# Shaping a minibinder for catechol 2,3-dioxygenase

The target is a catechol 2,3-dioxygenase from *Pseudovibrio*, possibly a single domain of the protein. The binder is a 67-residue minibinder.

Target sequence: MKHIKTALLVLIAAIGFQQPALAEQPMATIYMVTIHTANFPTMKAFFEDKMEMEIVMETGEFVEFSSRGIRLSLASYATLGSFLKSDSLTGERVGSAIGVGFKYVSTADVDAAYADLLAKGVVGVAPPKQQVWGEYTAFFADPDGNIHELVAQTN

Starting binder sequence: SRVRIPADLSPEEQLEEIYDSFKRGNLDAFDAGRMLLFALMPKLDDDEFERYRERLQDYIDDYRRSR

Predicted complex (target, then binder):
């Protein structure tokens, strides 16, 4: 507690002009997503070997993958619990907790990626399909049961 | 390039590897701090970790001044 001011200091540029009666909180950008897991070795292997994601940094039960978009990381409940105290880091859960959308340039890329995942034994949830809202989508499950999406825009 | 800080290294060795990765440009200061947290907090209590965190910060600050 007293020394859990981590090296992860967030620099908040407090400033600028103020609006009367409409003082707003600082706006946030979604910067990274960390998937939490009780099954770290299995989940790491899934993203590295099945999704073929390149690891950019790792230590213990923490890994971050290369991404062109927001940062995507994986950490065990045990690792997070070493510096965070929360009952949420020890509970079992039911169902899918998070869905990551992996965007591809084309429908052919989605088809190829889905077929490759199935060939590697990944559980398919829904095969590639043109959606009425202008996306071409397929769904698959990770070892924790989260349902993720392969997607290309078609409009 | 990939930065790997082996879990079987001592905290001291892990600090040195993280700092070396920072010096090589493979981690910025933000990610060096994150790697220190993830590598050392499973092994240390809060006071012990804070001492390593302060050393890393001092190393980075000194490096930036010497450049």
């Amino acid at each position: 507690m007293k020394h859990i001011k981590t090296a992860l200091l967030v620099l908040i540029a407090a400033i600028g002009f103020q609006q009367p009666a409409l003082a707003e909180q600082p706006m946030a950008t979604i910067y990274m997503v960390t998937i939490h897991t009780a099954n770290f070795p299995t989940m790491k292997a899934f993203f590295e070997d099945k999704m073929e994601m390149e690891i950019v940094m790792e230590t213990g039960e923490f890994v971050e993958f290369s991404s062109r978009g927001i940062r995507l990381s994986l950490a065990s409940y045990a690792t997070l619990g070493s510096f965070l105290k929360s009952d949420s880091l020890t509970g079992e859960r039911v169902g899918s907790a998070i869905g990551v959308g992996f965007k591809y340039v084309s429908t052919a890329d989605v088809d190829a990626a889905y077929a490759d995942l199935l060939a590697k034994g990944v559980v398919g949830v829904a095969p590639p399909k043109q959606q009425v809202w202008g996306e071409y989508t397929a769904f698959f499950a990770d070892p924790d049961g989260n349902i993720h999406e392969l997607v290309a825009q078609t409009n | 390039s990939r930065v790997r800080i082996p879990a079987d290294l001592s905290p001291e060795e892990q600090l040195e590897e993280i700092y070396d990765s920072f010096k090589r440009g493979n981690l910025d200061a933000f990610d060096a701090g994150r790697m220190l947290l993830f590598a050392l907090m499973p092994k240390l209590d809060d006071d012990e970790f804070e001492r390593y965190r302060e050393r890393l910060q001092d190393y980075i600050d000194d490096y930036r001044r010497s450049r």

The site combines a strand running from target Val56 to Thr59 with a largely nonpolar patch formed by Phe62 and the helical residues Thr79, Ser82 and Phe83. Target Glu58 and Arg71 supply charges. The binder's first strand pairs with the target strand, while its second helix lies across the patch.

All structures and binding outcomes described here come from computation, not measurement. Each mutant makes one or more binder substitutions in the best design so far and is compared with it.

## Mutant 1: Ala39Val

Binder Ala39, in the second helix, rests against target Thr59. The predicted binding call for Ala39Val is a large loss, and no reliable complex emerges. Valine's branched side chain probably needs more room than this contact allows. The starting design is retained.

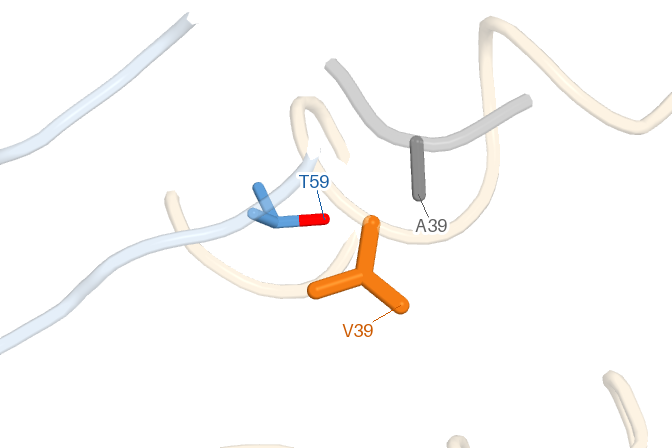
Ala39Val beside target Thr59, with the old side chain in gray, the new one in orange and the target in blue. In every panel, a dashed line is a polar contact in that particular model; some don't hold up in repeat predictions, and the text doesn't count them.

## Mutant 2: Ser1Trp + Ile5Ser

Binder Ser1 grazes target Val56, while Ile5, in the strand, makes backbone hydrogen bonds with target Glu58 and Thr59. With Ser1Trp + Ile5Ser in place, predicted binding is far weaker, and the binder's placement is uncertain. Serine may support the strand less well than isoleucine, although the bulky tryptophan could also be responsible.

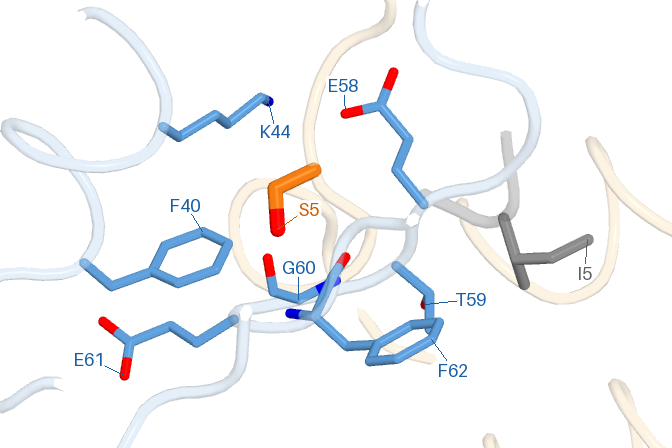
Ile5Ser laid onto the earlier pose, near target Glu58, Thr59 and Phe62.

## Mutant 3: Arg34Leu + Phe38Leu

In the second helix, binder Arg34 touches target Met32 and forms a salt bridge with Glu64, but lies near the like-charged Arg71. Binder Phe38 contacts target Phe62, Thr79 and Phe83. The double mutant is predicted to bind about as tightly as the best design so far and is not adopted.

Leu34 only brushes target Met32 and Met57, while Leu38 keeps Phe62 and Phe83 but not Thr79. Binder Phe30 and Met35 lose target Met32 and Phe62, respectively. Relief of charge repulsion may offset the lost contacts.

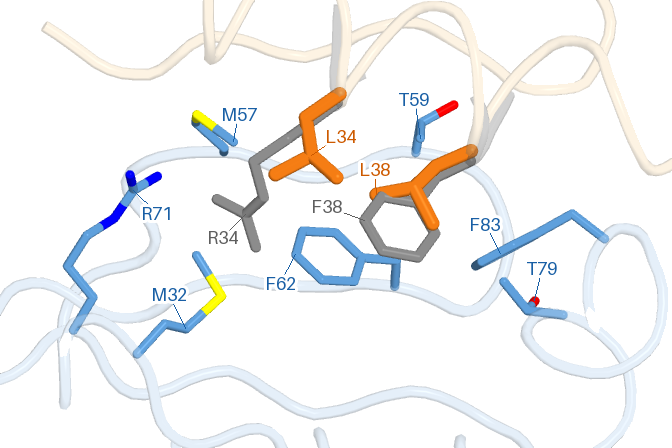
Arg34Leu + Phe38Leu with target Met32, Phe62, Arg71 and Phe83.

## Mutant 4: Arg2Phe + Phe38Met

Binder Arg2, in the terminal loop, touches target Ile55 and forms a salt bridge with Glu58, close to the positive Lys44. Binder Phe38 occupies the nonpolar patch. In predicted binding, Arg2Phe + Phe38Met is severely impaired, with no dependable docked arrangement. Losing the charge, the aromatic ring at position 38, or both could explain this.

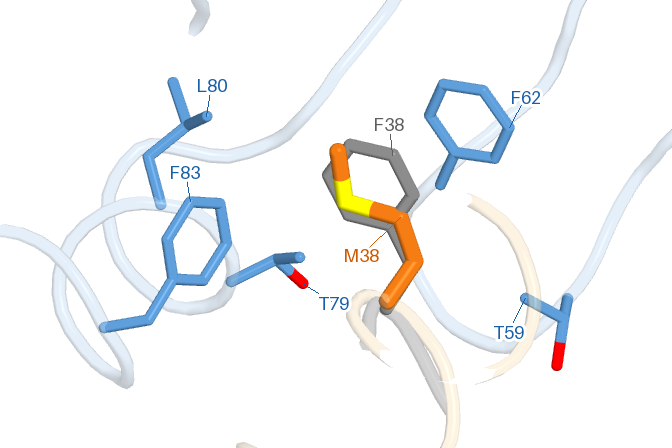
Phe38Met among target Phe62, Thr79 and Phe83.

## Mutant 5: Asp31Glu

Binder Asp31, in the second helix, lies against target Met57 and forms a salt bridge with Arg71. If Asp31Glu is applied, binding is expected to fall sharply, and no convincing complex is found. Because the charge is conserved, the likely difficulty is the extra methylene group, which may misplace the carboxylate.

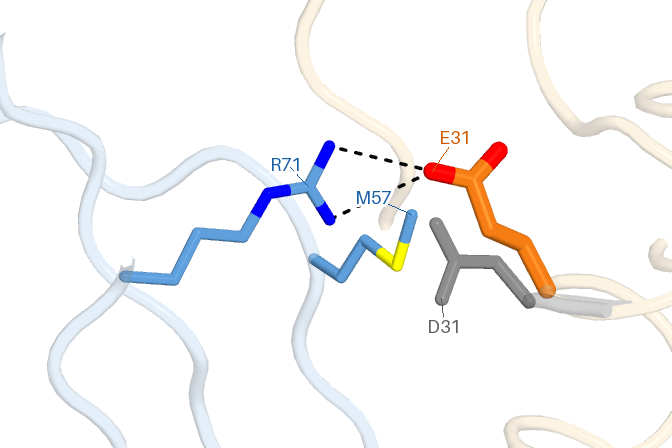
Asp31Glu beside target Met57 and Arg71.

## Mutant 6: Ile5Lys + Glu50Asp

Binder Ile5 pairs with the target strand, whereas Glu50, in the third helix, has no persistent target contact. Built from the starting design, Ile5Lys + Glu50Asp is predicted to be much the weaker binder, with no settled placement. Backbone hydrogen bonds depend on conformation, so losing a strand-favoring isoleucine may disrupt them, although Glu50Asp could contribute.

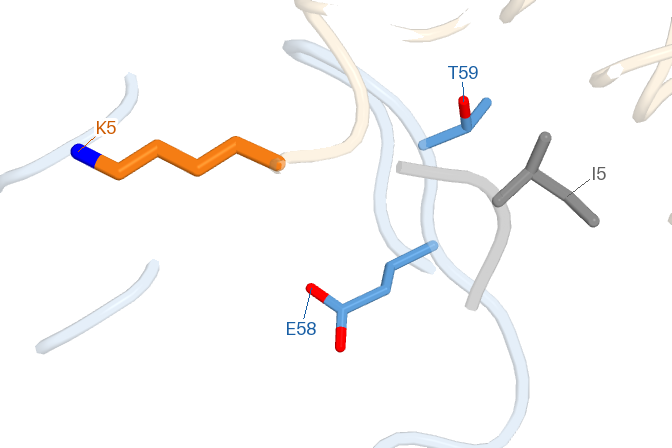
Ile5Lys laid onto the earlier pose, beside target Glu58 and Thr59.

## Mutant 7: Arg4Thr

Binder Arg4, in the strand, lies against target Glu58. The computed binding call for Arg4Thr is a gain. Thr4 preserves that packing and adds a hydrogen bond to Glu58. This bond, together with threonine's preference for strands, plausibly steadies the pairing. Arg4Thr is carried forward.

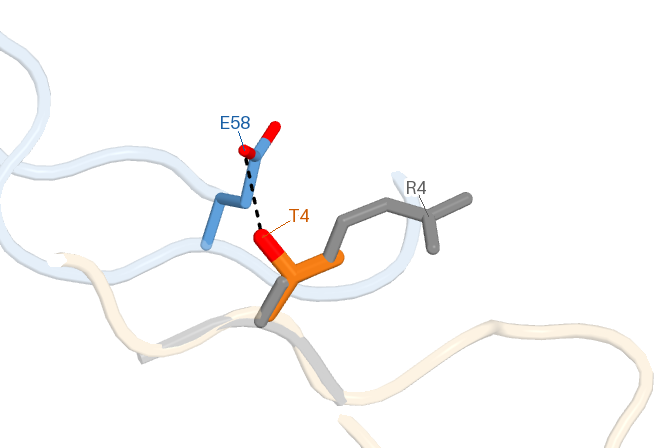
Arg4Thr beside target Glu58.

## Mutant 8: Asp31Glu

In the Thr4 background, binder Asp31 still contacts target Met57 and Arg71. With Asp31Glu in place, modelled binding is far weaker than for the best design so far, again without a trustworthy complex. The repetition supports the inference that side-chain length matters here.

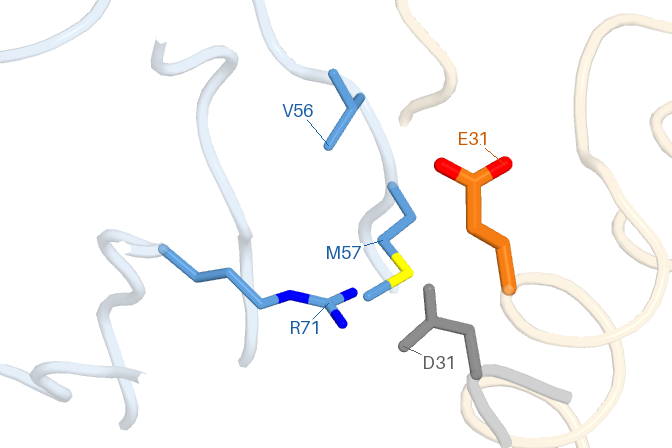
Asp31Glu laid onto the earlier pose, near target Val56, Met57 and Arg71.

## Mutant 9: Met41Ala + Arg51Lys

Binder Met41, in the second helix, touches target Ser82 and Phe83, while binder Arg51, in the third, makes no lasting contact. Met41Ala + Arg51Lys gives a binder predicted to be tighter than the best design so far.

Ala41 still touches Phe83, and Lys51 remains without a steady target partner. A smaller residue may let the helix settle more comfortably, but neither substitution is tested alone. Both are carried forward.

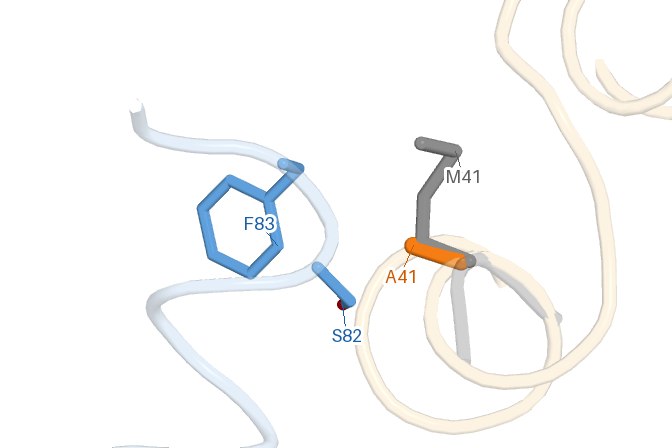
Met41Ala beside target Ser82 and Phe83.

## Mutant 10: Phe30Tyr + Phe38His

Binder Phe30, in the second helix, contacts target Tyr31 and Met32, and binder Phe38 sits on the nonpolar patch. In computed binding, Phe30Tyr + Phe38His is impaired. Tyr30 keeps only target Tyr31, and His38 retains target Phe62 and Phe83 but loses Thr79. More polar rings may suit these surfaces less well.

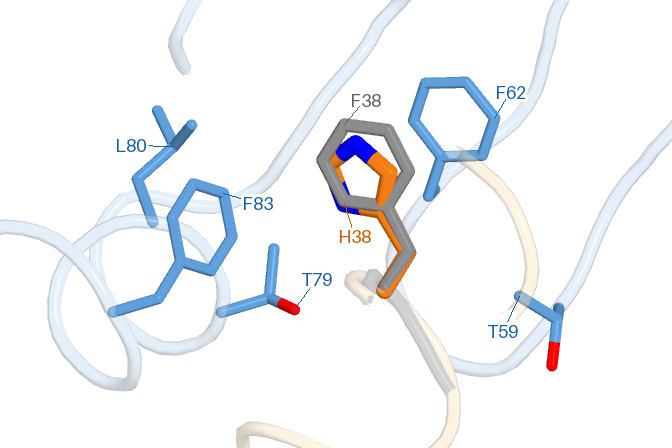
Phe38His among target Phe62, Thr79 and Phe83.

## Mutant 11: Pro42Gln

Binder Pro42, in the second helix, meets target Ser82. If Pro42Gln is applied, predicted binding drops steeply, leaving the complex poorly defined. Proline restricts the backbone and may set a local shape that the longer, flexible glutamine cannot maintain.

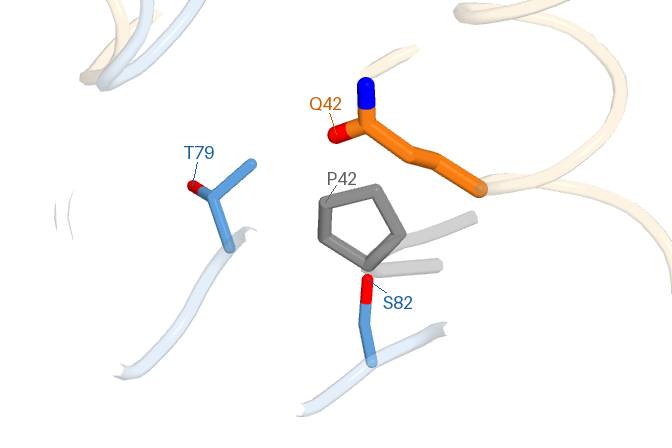
Pro42Gln laid onto the earlier pose, near target Thr79 and Ser82.

## Mutant 12: Ala41Leu

Binder Ala41 rests on target Phe83. Built from the best design so far, Ala41Leu is predicted to be a far weaker binder and cannot be placed reliably. Size alone is an unlikely explanation, because methionine fits in the starting design. Branched leucine may crowd a space that an unbranched chain can bend out of.

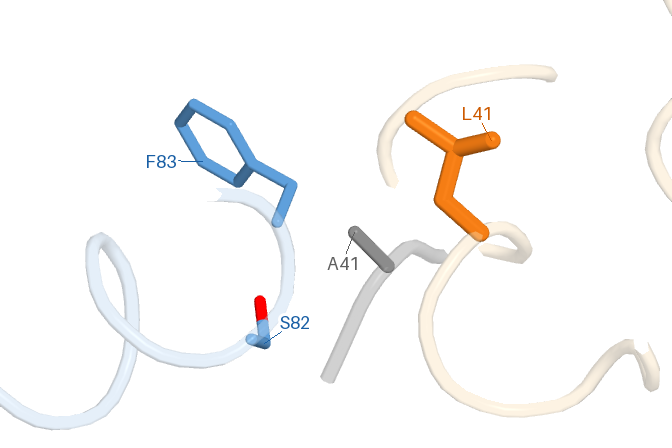
Ala41Leu laid onto the earlier pose, beside target Ser82 and Phe83.

## Mutant 13: Thr4Asp + Asp31Asn

Binder Thr4 hydrogen-bonds to target Glu58, and binder Asp31 pairs with target Arg71. The predicted binding call for Thr4Asp + Asp31Asn is a large loss.

Asp4 still touches Glu58 but brings like charges together. Asn31 keeps target Met57 and exchanges the Arg71 salt bridge for a hydrogen bond. Binder Arg34 also loses its salt bridge with target Glu64. Poorer charge matching at either substituted position is a likely cause.

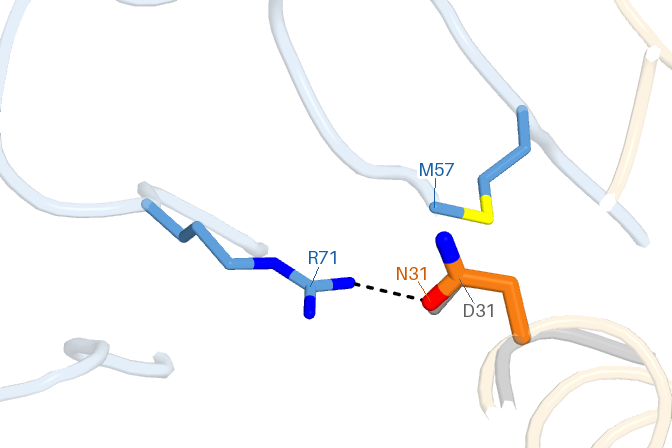
Asp31Asn beside target Met57 and Arg71.

## Mutant 14: Ile5Met + Asp31Asn

Binder Ile5 bonds through its backbone to target Glu58 and Thr59, while binder Asp31 engages target Met57 and Arg71. With Ile5Met + Asp31Asn in place, expected binding is far weaker, and no clear binding mode appears. The pair removes both a β-branched strand residue and a negative charge, and their effects cannot be separated.

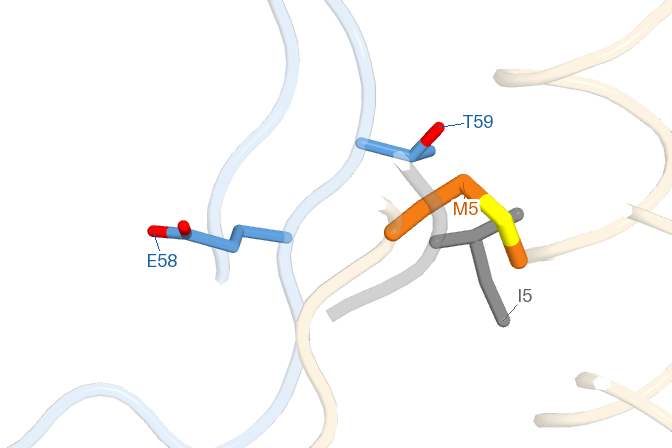
Ile5Met beside target Glu58 and Thr59.

## Mutant 15: Arg2Met + Phe38Leu

Binder Arg2, still near target Lys44 and Ile55, now forms salt bridges with Glu48 and Glu58. Binder Phe38 contacts target Phe62, Thr79 and Phe83. Arg2Met + Phe38Leu yields a binder predicted to be looser than the best design so far.

Met2 touches Ile55 and Glu58 without salt bridges, and Leu38 loses Thr79. Since Leu38 is tolerated in mutant 3, the missing charge is a reasonable suspect, though the accompanying substitutions differ.

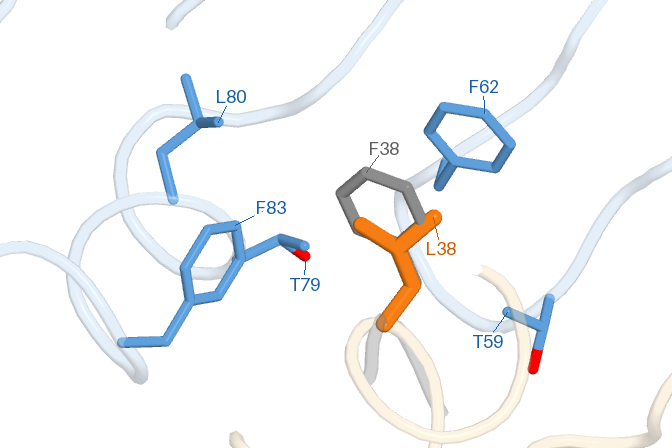
Phe38Leu among target Phe62, Thr79 and Phe83.

## Mutant 16: Thr4Asn + Ala41Leu

Binder Thr4 bonds to target Glu58, and binder Ala41 touches target Phe83. In modelled binding, Thr4Asn + Ala41Leu is greatly impaired, with no credible complex. Ala41Leu alone behaves similarly, so the result says little about Asn4.

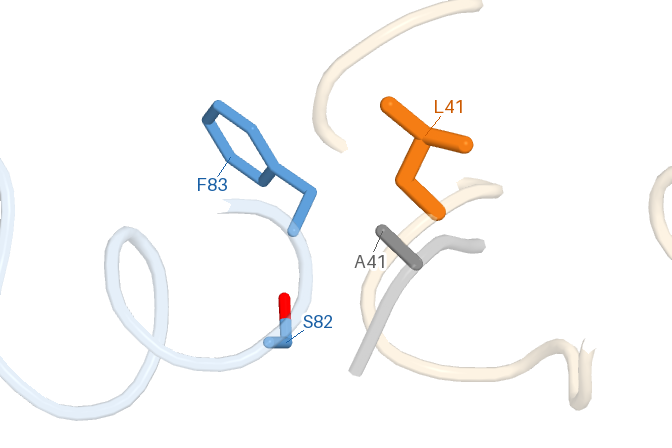
Ala41Leu laid onto the earlier pose, with target Ser82 and Phe83.

## Mutant 17: Phe30Asp + Met35Leu

Binder Phe30 contacts target Tyr31 and Met32. Along the same helix, binder Met35 lies against target Met57, Glu58, Thr59 and Phe62. If Phe30Asp + Met35Leu is applied, binding is predicted to rise.

Asp30 has no stable target contact, and Leu35 keeps Met57, Thr59 and Phe62. Contacts are lost, so they do not explain the gain. The less flexible leucine may fit at a lower entropic cost, but neither substitution can be credited alone. Both are kept.

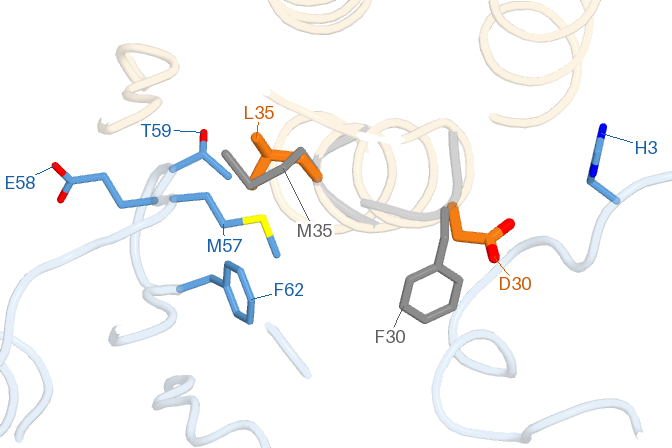
Phe30Asp + Met35Leu, with the old binder laid onto the new pose, near target Met57, Thr59 and Phe62.

## The final design

Mutant 17 is the best design overall and is predicted to bind far better than the starting design. It carries Arg4Thr + Phe30Asp + Met35Leu + Met41Ala + Arg51Lys, and its interface is modelled with confidence.

Final binder sequence: SRVTIPADLSPEEQLEEIYDSFKRGNLDADDAGRLLLFALAPKLDDDEFEKYRERLQDYIDDYRRSR

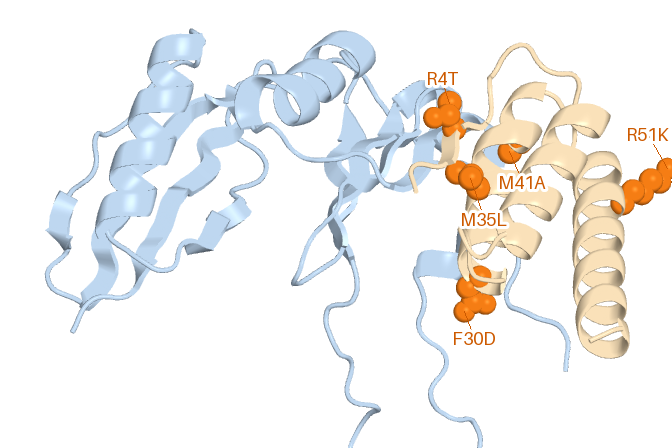
The final complex, with the target in pale blue, the binder in pale orange and side chains that differ from the start as orange spheres.

## What this target wants from a binder

The predictions favor a binder strand whose Val3 and Ile5 backbones pair with the target's Val56 to Thr59 segment. They prefer threonine to arginine at binder position 4, where it hydrogen-bonds to target Glu58. Double mutants suggest, less firmly, keeping isoleucine at position 5 and a positive residue at position 2, facing target Glu48 and Glu58.

On the binder helix, they favor the short, acidic Asp31 opposite target Arg71, with nonpolar Leu35, Leu37 and Phe38 covering the surface from target Met57 and Phe62 to Phe83. Compact binder residues, Ala39, Ala41 and Pro42, suit the close approaches to target Thr59, Phe83 and Ser82. An aromatic residue at binder position 30 appears dispensable, at least alongside Leu35.

The clearest binder residues to avoid are Glu31, Val39, Leu41 and Gln42, each of which alone causes a large predicted loss. An acid at position 4, beside target Glu58, is also suspect.